# Editing a minibinder against a Parasutterella thioesterase

The target, Tol-pal system-associated acyl-CoA thioesterase from Parasutterella: MTEAYFDLPVRVYYEDTDCARVVYYANYLKFMERARTEWLRALGWSQEELYQRHRIVFVVAEAKVRYIRPAHLDDELIVRARISDCRRASFCFTQEILRAGEKLASGEIRCGVLNADTFRPTAMPEEMSAKFKELLIS

The starting design, a 73-residue minibinder: GEIVTFVYALLIDGKLYEVIAVALEDEEEDEYYAPEVYVEVSVKNVSPKVKEKIKNFLKSKLGPKIEIEFKDR

A model of the two together, with the target as the first chain:
């Protein structure tokens, strides 16, 4: 079964907020990263195995994230990811953070595929590239 | 005002830096206002030479008139 997007449920805890009970902006980046990581795992790719066996690491090469409305302590969030581009040594996500269907943040995130030893661009595994291209549709 | 976060990975002299730039925009003064940009870097004790390279990169991406303030962590 091919899924066009991935949702990660996240509960906002004290650790995610500043003393004003509002999620600190850097933690939205962490929520988005976890959604991407869990999607890759669900598709069959552990980042640790990619590191050990393929000498590949992923980095955020470029991202732009807009904060629309604040998330608060104890909110139930859905962190959504879609794959919006796939190249030989990079791939791009479009992501949203939702609270009961209301968009709180959105972003475009390009991930670079790097050799773990040199930090130079390198190709992702062929099976991974094929799967990402399959998920680009719609 | 909109809050927009930009993230970049930069390879400088063989070392990889993650640069997080937070832009705070004031739409009321958009025509002549330079947005303030607060920058966090993934490693501590970033040299002045590296800070200047990061600053120049950010100006090339976000505009030459941005006001950049580094947050050392």
């Amino acid at each position: 079964m091919t899924e066009a997007y991935f949702d990660l449920p996240v509960r906002v805890y004290y650790e995610d907020t500043d003393c004003a009970r509002v999620v600190y902006y850097a933690n939205y980046l962490k929520f988005m990263e976890r959604a991407r990581t869990e999607w890759l795992r669900a598709l069959g790719w552990s980042q640790e195995e990619l590191y050990q066996r393929h000498r590949i690491v992923f980095v955020v090469a470029e991202a732009k994230v807009r904060y629309i409305r604040p998330a608060h302590l104890d909110d139930e969030l859905i962190v959504r990811a879609r794959i919006s581009d796939c190249r030989r040594a990079s791939f791009c996500f479009t992501q949203e953070i939702l609270r009961a269907g209301e968009k709180l943040a959105s972003g475009e995130i390009r991930c670079g595929v790097l050799n773990a030893d040199t930090f130079r661009p390198t190709a992702m595994p062929e099976e991974m590239s094929a799967k990402f291209k399959e998920l680009l549709i719609s | 005002g909109e809050i927009v976060t930009f993230v970049y990975a930069l390879l400088i002299d063989g070392k990889l830096y993650e640069v997080i730039a937070v832009a705070l925009e004031d739409e009321e003064e958009d025509e002549y206002y330079a947005p303030e940009v607060y920058v966090e870097v993934s490693v501590k004790n970033v040299s002045p030479k590296v800070k200047e390279k990061i600053k120049n990169f950010l100006k090339s991406k976000l505009g030459p008139k941005i006001e950049i303030e580094f947050k050392d962590r």

The site combined a target strand, Val59 to Tyr67, with helical Tyr25 and Leu29 and loop residue Phe119. The binder's first strand paired with the target strand through backbone hydrogen bonds, while its second strand added side-chain packing.

All structures and binding outcomes here came from computational prediction, not measurement. Each design was compared with the parent sequence, the best found up to that point. Residues belong to the binder unless labelled as the target's.

## Design 1

The edits T5L, F6I, A9F and E28D gave a large predicted loss of affinity. Thr5, Phe6 and Ala9, all on the first strand, had packed against target Leu29, Lys64 and Val59, respectively; loop residue Glu28 had no steady contact. The variant could not be placed confidently. Extra bulk at positions 5 and 9 may have obstructed strand pairing.

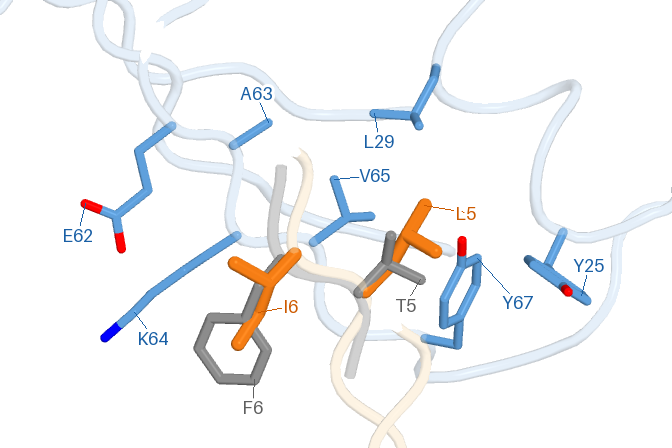
T5L and F6I near target Leu29, Lys64 and Tyr67, with old side chains gray, new ones orange and target residues blue. Here and below, any dashes link polar atoms that lie close in one sampled model; the description keeps to bonds found in a majority of the models.

## Design 2

With Y8L and V22R, binding was predicted to worsen sharply. Tyr8 had rested against target Glu62, and second-strand Val22 against target Tyr25. No reliable binding arrangement emerged, but putting charged arginine into a hydrophobic contact was one plausible cost, and removing the Tyr8 ring another.

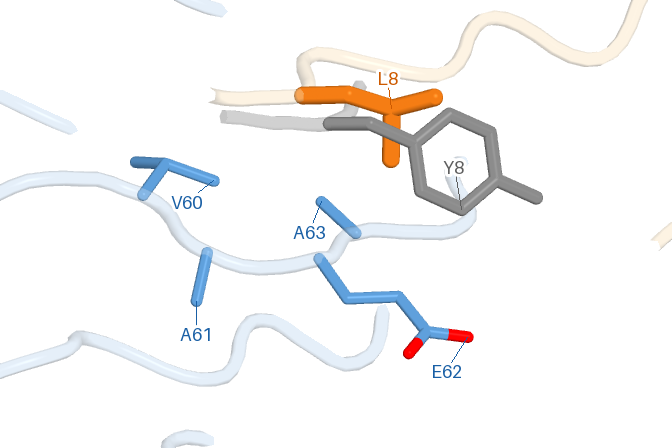
Y8L near target Ala61 and Glu62, with the variant laid onto the earlier design's pose.

## Design 3

The T5A, V22I, E29T and E36D variant appeared, in the model, to bind more strongly than the parent sequence. Ala5 gave up threonine's hydrogen bond to target Tyr67 and packed against that residue instead, retaining its contacts with target Leu29 and Val65. Ile22 still met target Tyr25, now joined by Ile3. Positions 29 and 36 made no steady contact. A smaller residue at 5 and a larger one at 22 may have fitted this hydrophobic patch better, although neither was tested alone. All four edits were carried forward.

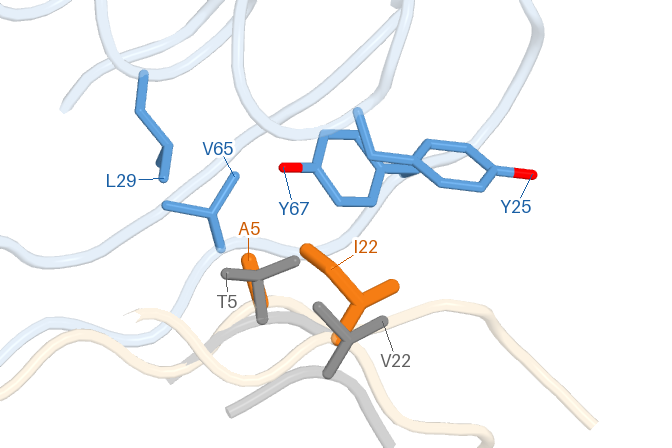
T5A and V22I beside target Tyr25, Leu29, Val65 and Tyr67.

## Design 4

For F6N, V7Y, G14D and E25R, the predicted outcome was a large loss of affinity, with no dependable placement on the target. Phe6 had packed on target Lys64, Val7 on target Leu29, Val60 and Ala63, and Gly14 had grazed target Phe119. Tyrosine may have crowded the Val7 site, while E25R put a positive charge where glutamate had formed salt bridges with target Lys64 and Arg66.

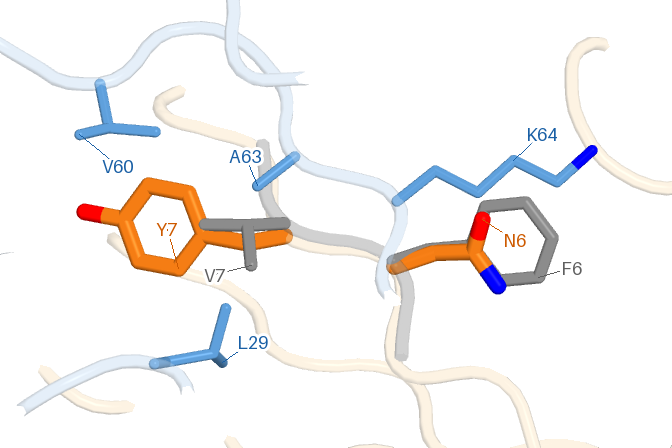
V7Y and F6N near target Leu29, Val60, Ala63 and Lys64.

## Design 5

Modelled binding with V7F and L16F worsened greatly. Phe7 kept the backbone bond to target Ala63 but, of valine's three packing partners, retained only target Val60. Phe16 lost leucine's contact with target Phe119. Ile3, Ala5 and Ala9 also lost packing, suggesting that the added bulk had shifted the strand.

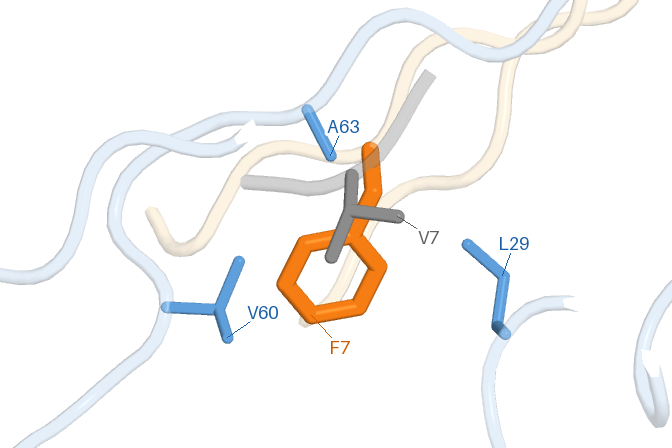
V7F beside target Leu29, Val60 and Ala63.

## Design 6

The P35A and V41S variant was predicted to bind far more strongly than the parent sequence. Neither position touched the target steadily, before or after. Elsewhere, Val4 gained packing on target Arg66, Glu25 lost its salt bridge to target Lys64, and Arg73 approached the like-charged target Lys30. These contacts did not explain the gain. Replacing proline, which lacks a backbone hydrogen-bond donor, may have steadied the third strand, though the loop edit V41S could also have contributed. Both edits were carried forward.

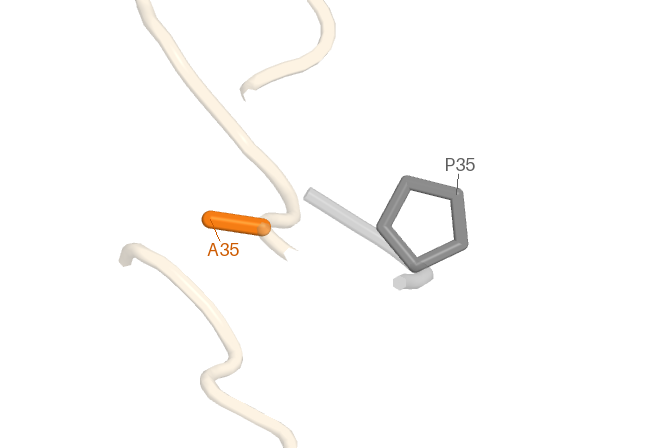
P35A, with the old binder laid onto the new pose and no target residue close enough to be drawn.

## Design 7

E18Q and R73N produced essentially no change in predicted affinity. Gln18, on the second strand, brushed target Val60. Terminal Asn73 removed the positive charge near target Lys30, while Ala9 lost its backbone bond to target Val60. Either these effects were minor or they cancelled, and the parent sequence was retained.

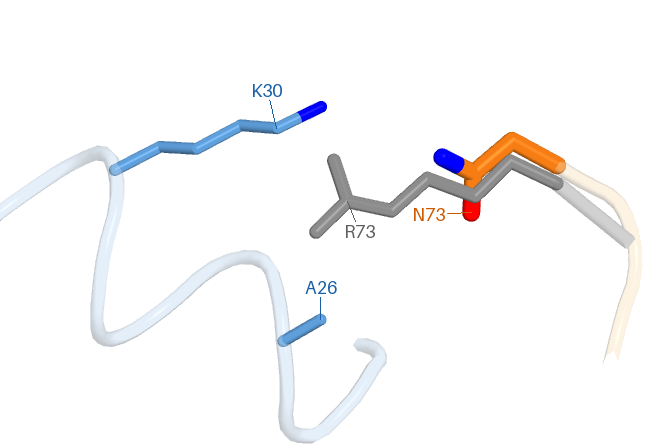
R73N near target Ala26 and Lys30.

## Design 8

With A5Q and R73A, computed binding worsened greatly. Gln5 kept alanine's contacts and added a hydrogen bond to target Tyr67, and Tyr32 gained one to target Lys64. However, Ile20 lost its packing on target Leu29. Ala73 made no steady contact. Since design 7 had tolerated losing Arg73, the longer, polar Gln5 was the likelier cause.

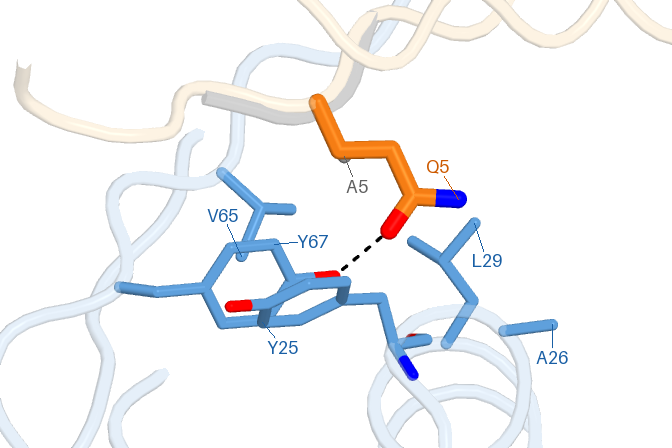
A5Q among target Tyr25, Leu29, Val65 and Tyr67.

## Design 9

The V7I, A9Q, L11I and R73I variant appeared to bind far less strongly than the parent sequence in the model. Ile7 preserved valine's contacts, and Ile73 had none that persisted. Gln9 hydrogen-bonded to the backbone of target Val60, but alanine's backbone-to-backbone bonds with target Val60 and Ala61 disappeared. Ile11 and Leu16 both lost touch with target Phe119. This end of the interface had apparently loosened.

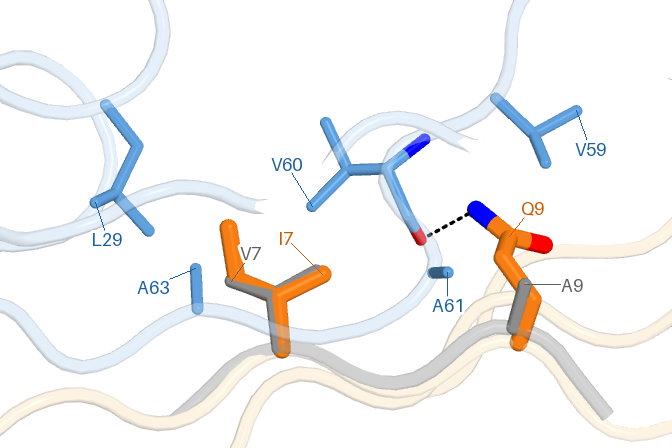
V7I and A9Q beside target Leu29, Val59, Val60, Ala61 and Ala63.

## Design 10

For I3P and V7M, the prediction was about the same affinity. Pro3 retained packing on target Tyr25 and Tyr67 and the backbone bond to the latter, presumably through its carbonyl. Met7 kept all of valine's contacts, perhaps because its flexible, unbranched chain could adapt. Glu2 gained contacts with both target tyrosines, and Arg73 left target Lys30. Neither edit was kept.

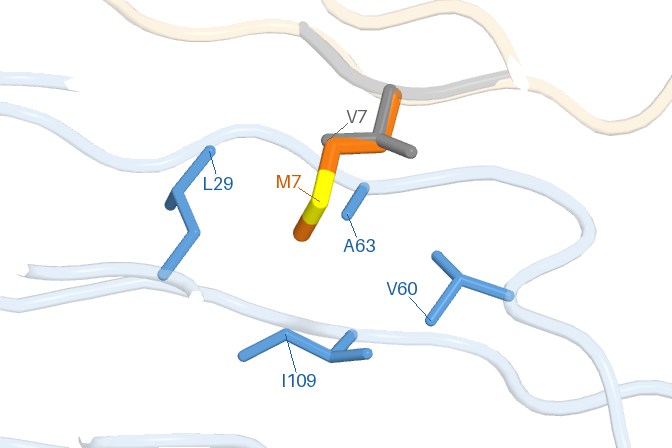
V7M among target Leu29, Val60, Ala63 and Ile109.

## Design 11

Binding with A5L and I66F was predicted to worsen. Leu5 still met target Leu29 and reached target Tyr25 and Val65, but lost alanine's packing on target Tyr67. Loop position 66 remained without steady contact, while Tyr38 gained contacts with target Tyr24. Leucine may have been too large to sit as alanine had, although an indirect effect of I66F remained possible.

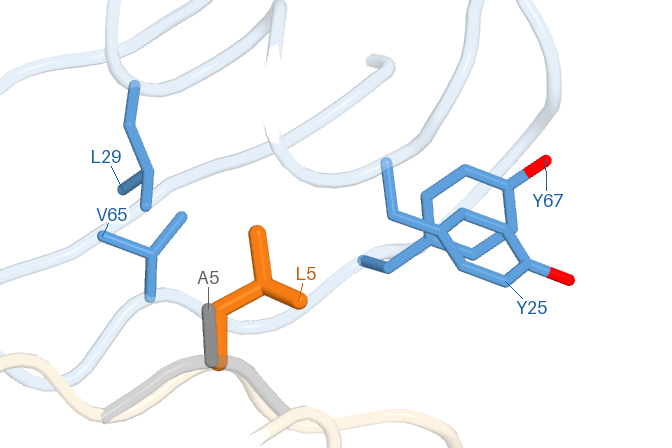
A5L beside target Tyr25, Leu29, Val65 and Tyr67.

## Design 12

In the model, the I3L and V7L variant bound less strongly than the parent sequence. Leu3 still packed on target Tyr25 and Tyr67, and Leu7 on target Leu29, Val60 and Ala63, with backbone bonds intact. The contacts therefore left the loss unexplained; leucine's shape may simply have fitted one or both sites less well.

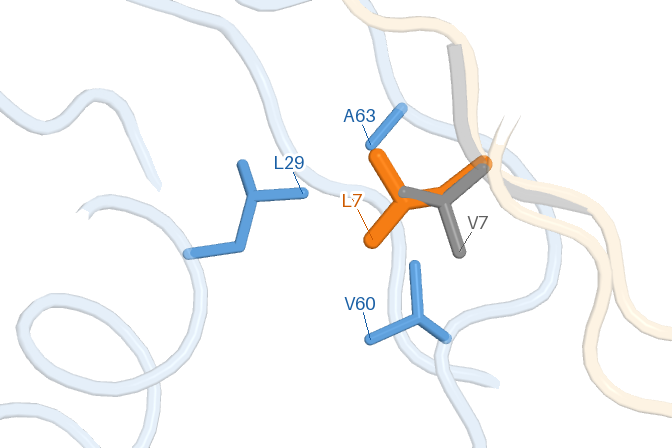
V7L beside target Leu29, Val60 and Ala63.

## Design 13

A5V, L11G, L16K and I22S gave a predicted loss of affinity. Val5 and Val7 no longer packed on target Leu29. Gly11 lost contact with target Phe119, which Lys16 only skimmed, and Ser22 scarcely reached target Tyr25. Ala9 lost its contacts with target Val59 and Val60. Stripping hydrophobic cover from the target's rings probably contributed.

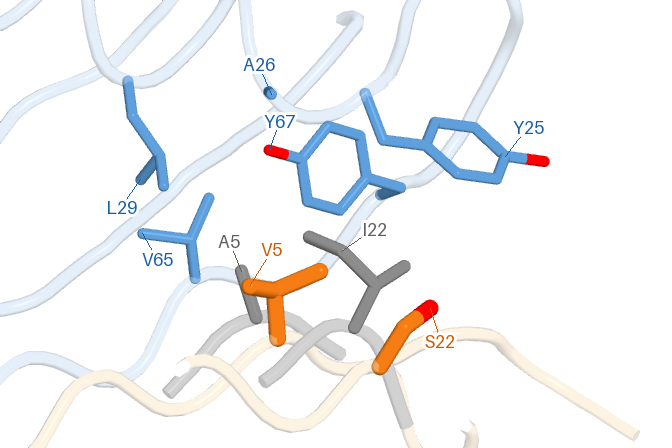
A5V and I22S near target Tyr25, Leu29 and Tyr67.

## Design 14

With V4T, A9I, I20E and Y32D, predicted binding worsened sharply, and the binder's position became uncertain. Val4 had packed on target Lys64 and Arg66, which Tyr32 had touched lightly. Isoleucine may have crowded Ala9's place against target Val59, while I20E put a charge where a hydrophobic side chain had covered target Leu29.

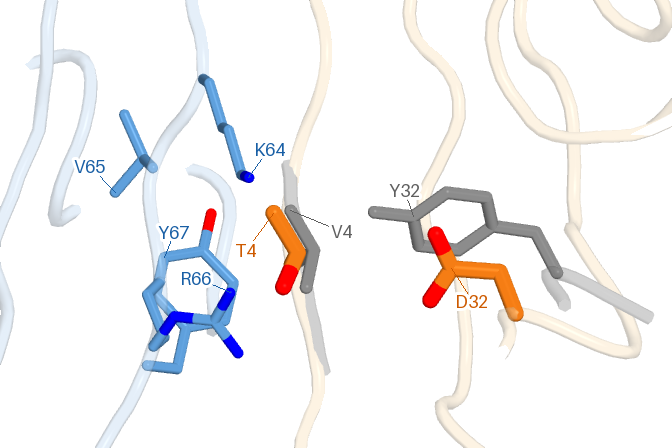
V4T and Y32D near target Lys64 and Arg66.

## Design 15

The I3V, F6K, A9V and R73W variant was computed to bind far less strongly than the parent sequence. Val3 and Lys6 kept their predecessors' contacts, though Lys6 brought a like charge to target Lys64. Trp73 gained packing on target Ala26 and Lys30. Val9 packed on target Val59 and Val60 but lost the backbone bonds, as Gln9 had, again suggesting little room at this position.

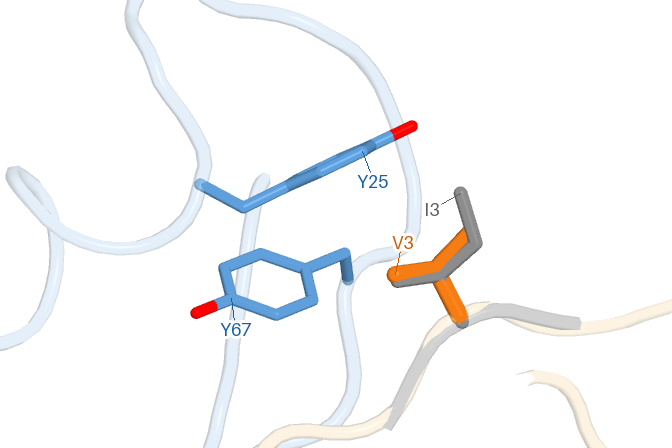
I3V beside target Tyr25 and Tyr67.

## Design 16

For E2Y, V7W, Y32W and R73M, the predicted outcome was a large loss of affinity. Tyr2 replaced a salt bridge to target Arg66 with a hydrogen bond and packing, and Glu25 lost its bridge to the same residue. Trp7 no longer packed on target Ala63. Trp32 made no steady contact, and Met73 only grazed target Lys30. Both lost charge pairing and an oversized ring were plausible causes.

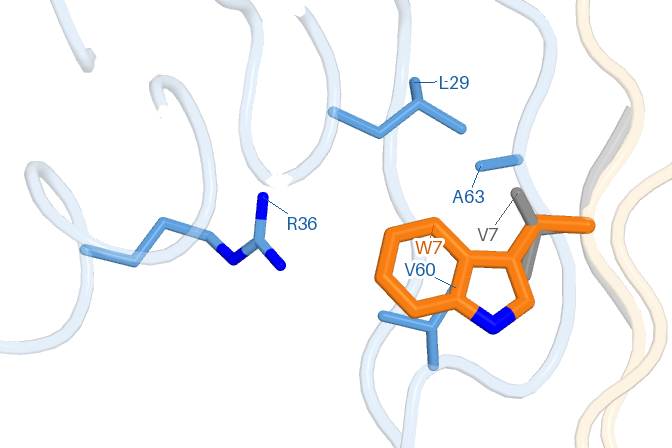
V7W among target Leu29, Arg36, Val60 and Ala63.

## Design 17

Predicted binding with V4Y and F6W held. Tyr4 still packed on target Lys64 and Arg66, and Trp6 on target Lys64, although Glu25 lost its salt bridge. Side chains alternate along a strand, so these pointed away from the Ala5 and Val7 face, and their long, flexible partners could probably accommodate rings. The parent sequence was retained.

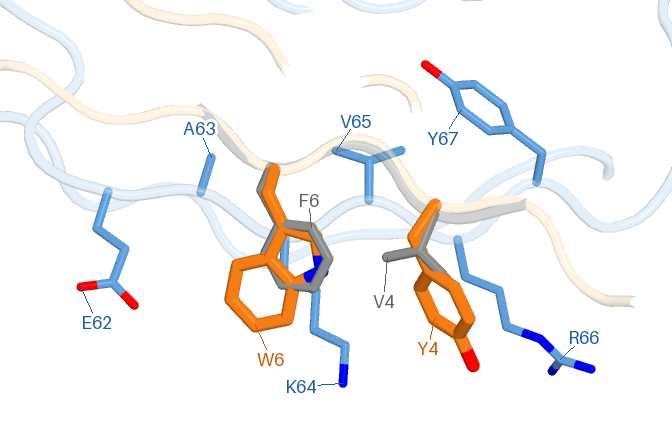
V4Y and F6W beside target Glu62, Lys64 and Arg66.

## Design 18

The A5T, L11F, I22V and D36G variant appeared in the model to bind far less strongly than the parent sequence. Thr5 restored the hydrogen bond to target Tyr67, Phe11 still met target Phe119, and Val22 still met target Tyr25. However, Ala9 lost contacts with target Val59 and Val60, and Leu16 with target Phe119. Reversing two edits from design 3 may have mattered, as may placing flexible glycine in the third strand.

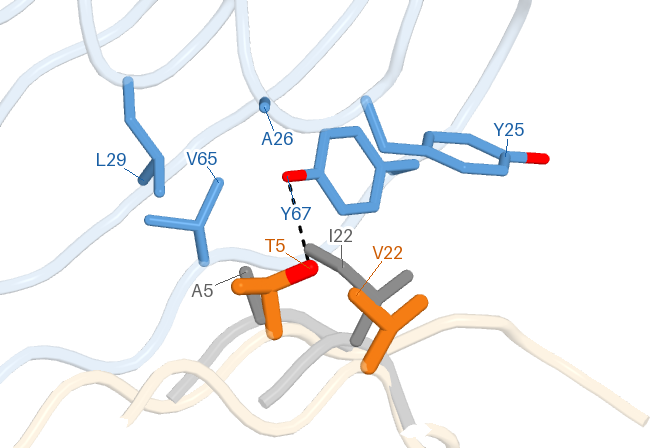
A5T and I22V near target Tyr25, Leu29 and Tyr67.

## The final design

Design 6 was the best overall: GEIVAFVYALLIDGKLYEVIAIALEDEETDEYYAADVYVESSVKNVSPKVKEKIKNFLKSKLGPKIEIEFKDR

It carried T5A, V22I, E29T, P35A, E36D and V41S. Its modelled interface was confident, and its predicted binding far exceeded that of the starting design.

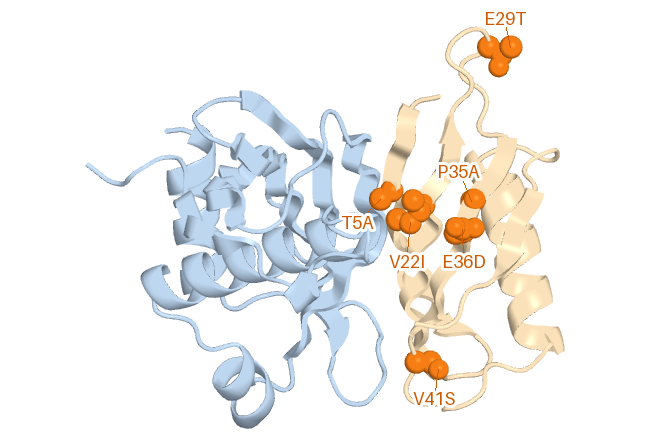
The final complex, with the target pale blue, the binder pale orange and side chains that differ from the start as orange spheres.

## What the target wanted from a binder

The predictions favored a strand paired with the target's backbone through binder positions 3, 5, 7 and 9. Alanine suited 5 and 9, where larger replacements accompanied losses even when they added hydrogen bonds. Position 7 suited valine and tolerated methionine alongside Pro3, whereas every design with an aromatic residue there was predicted to bind far worse.

Around this strand, the predictions favored hydrophobic cover: Ile3 and Ile22 on target Tyr25, Ile20 on target Leu29, and Leu11 and Leu16 on target Phe119. Positions 4 and 6 accepted large rings, and Glu2 and Glu25 complemented target Arg66. Away from the interface, Ala35 and Ser41 were favored together.

Because edits came in groups, individual assignments remained inferences. The predictions chiefly advised against bulk at 5 and 9, rings at 7, polar or charged residues in the hydrophobic cover, and positive charge facing target Lys64 and Arg66.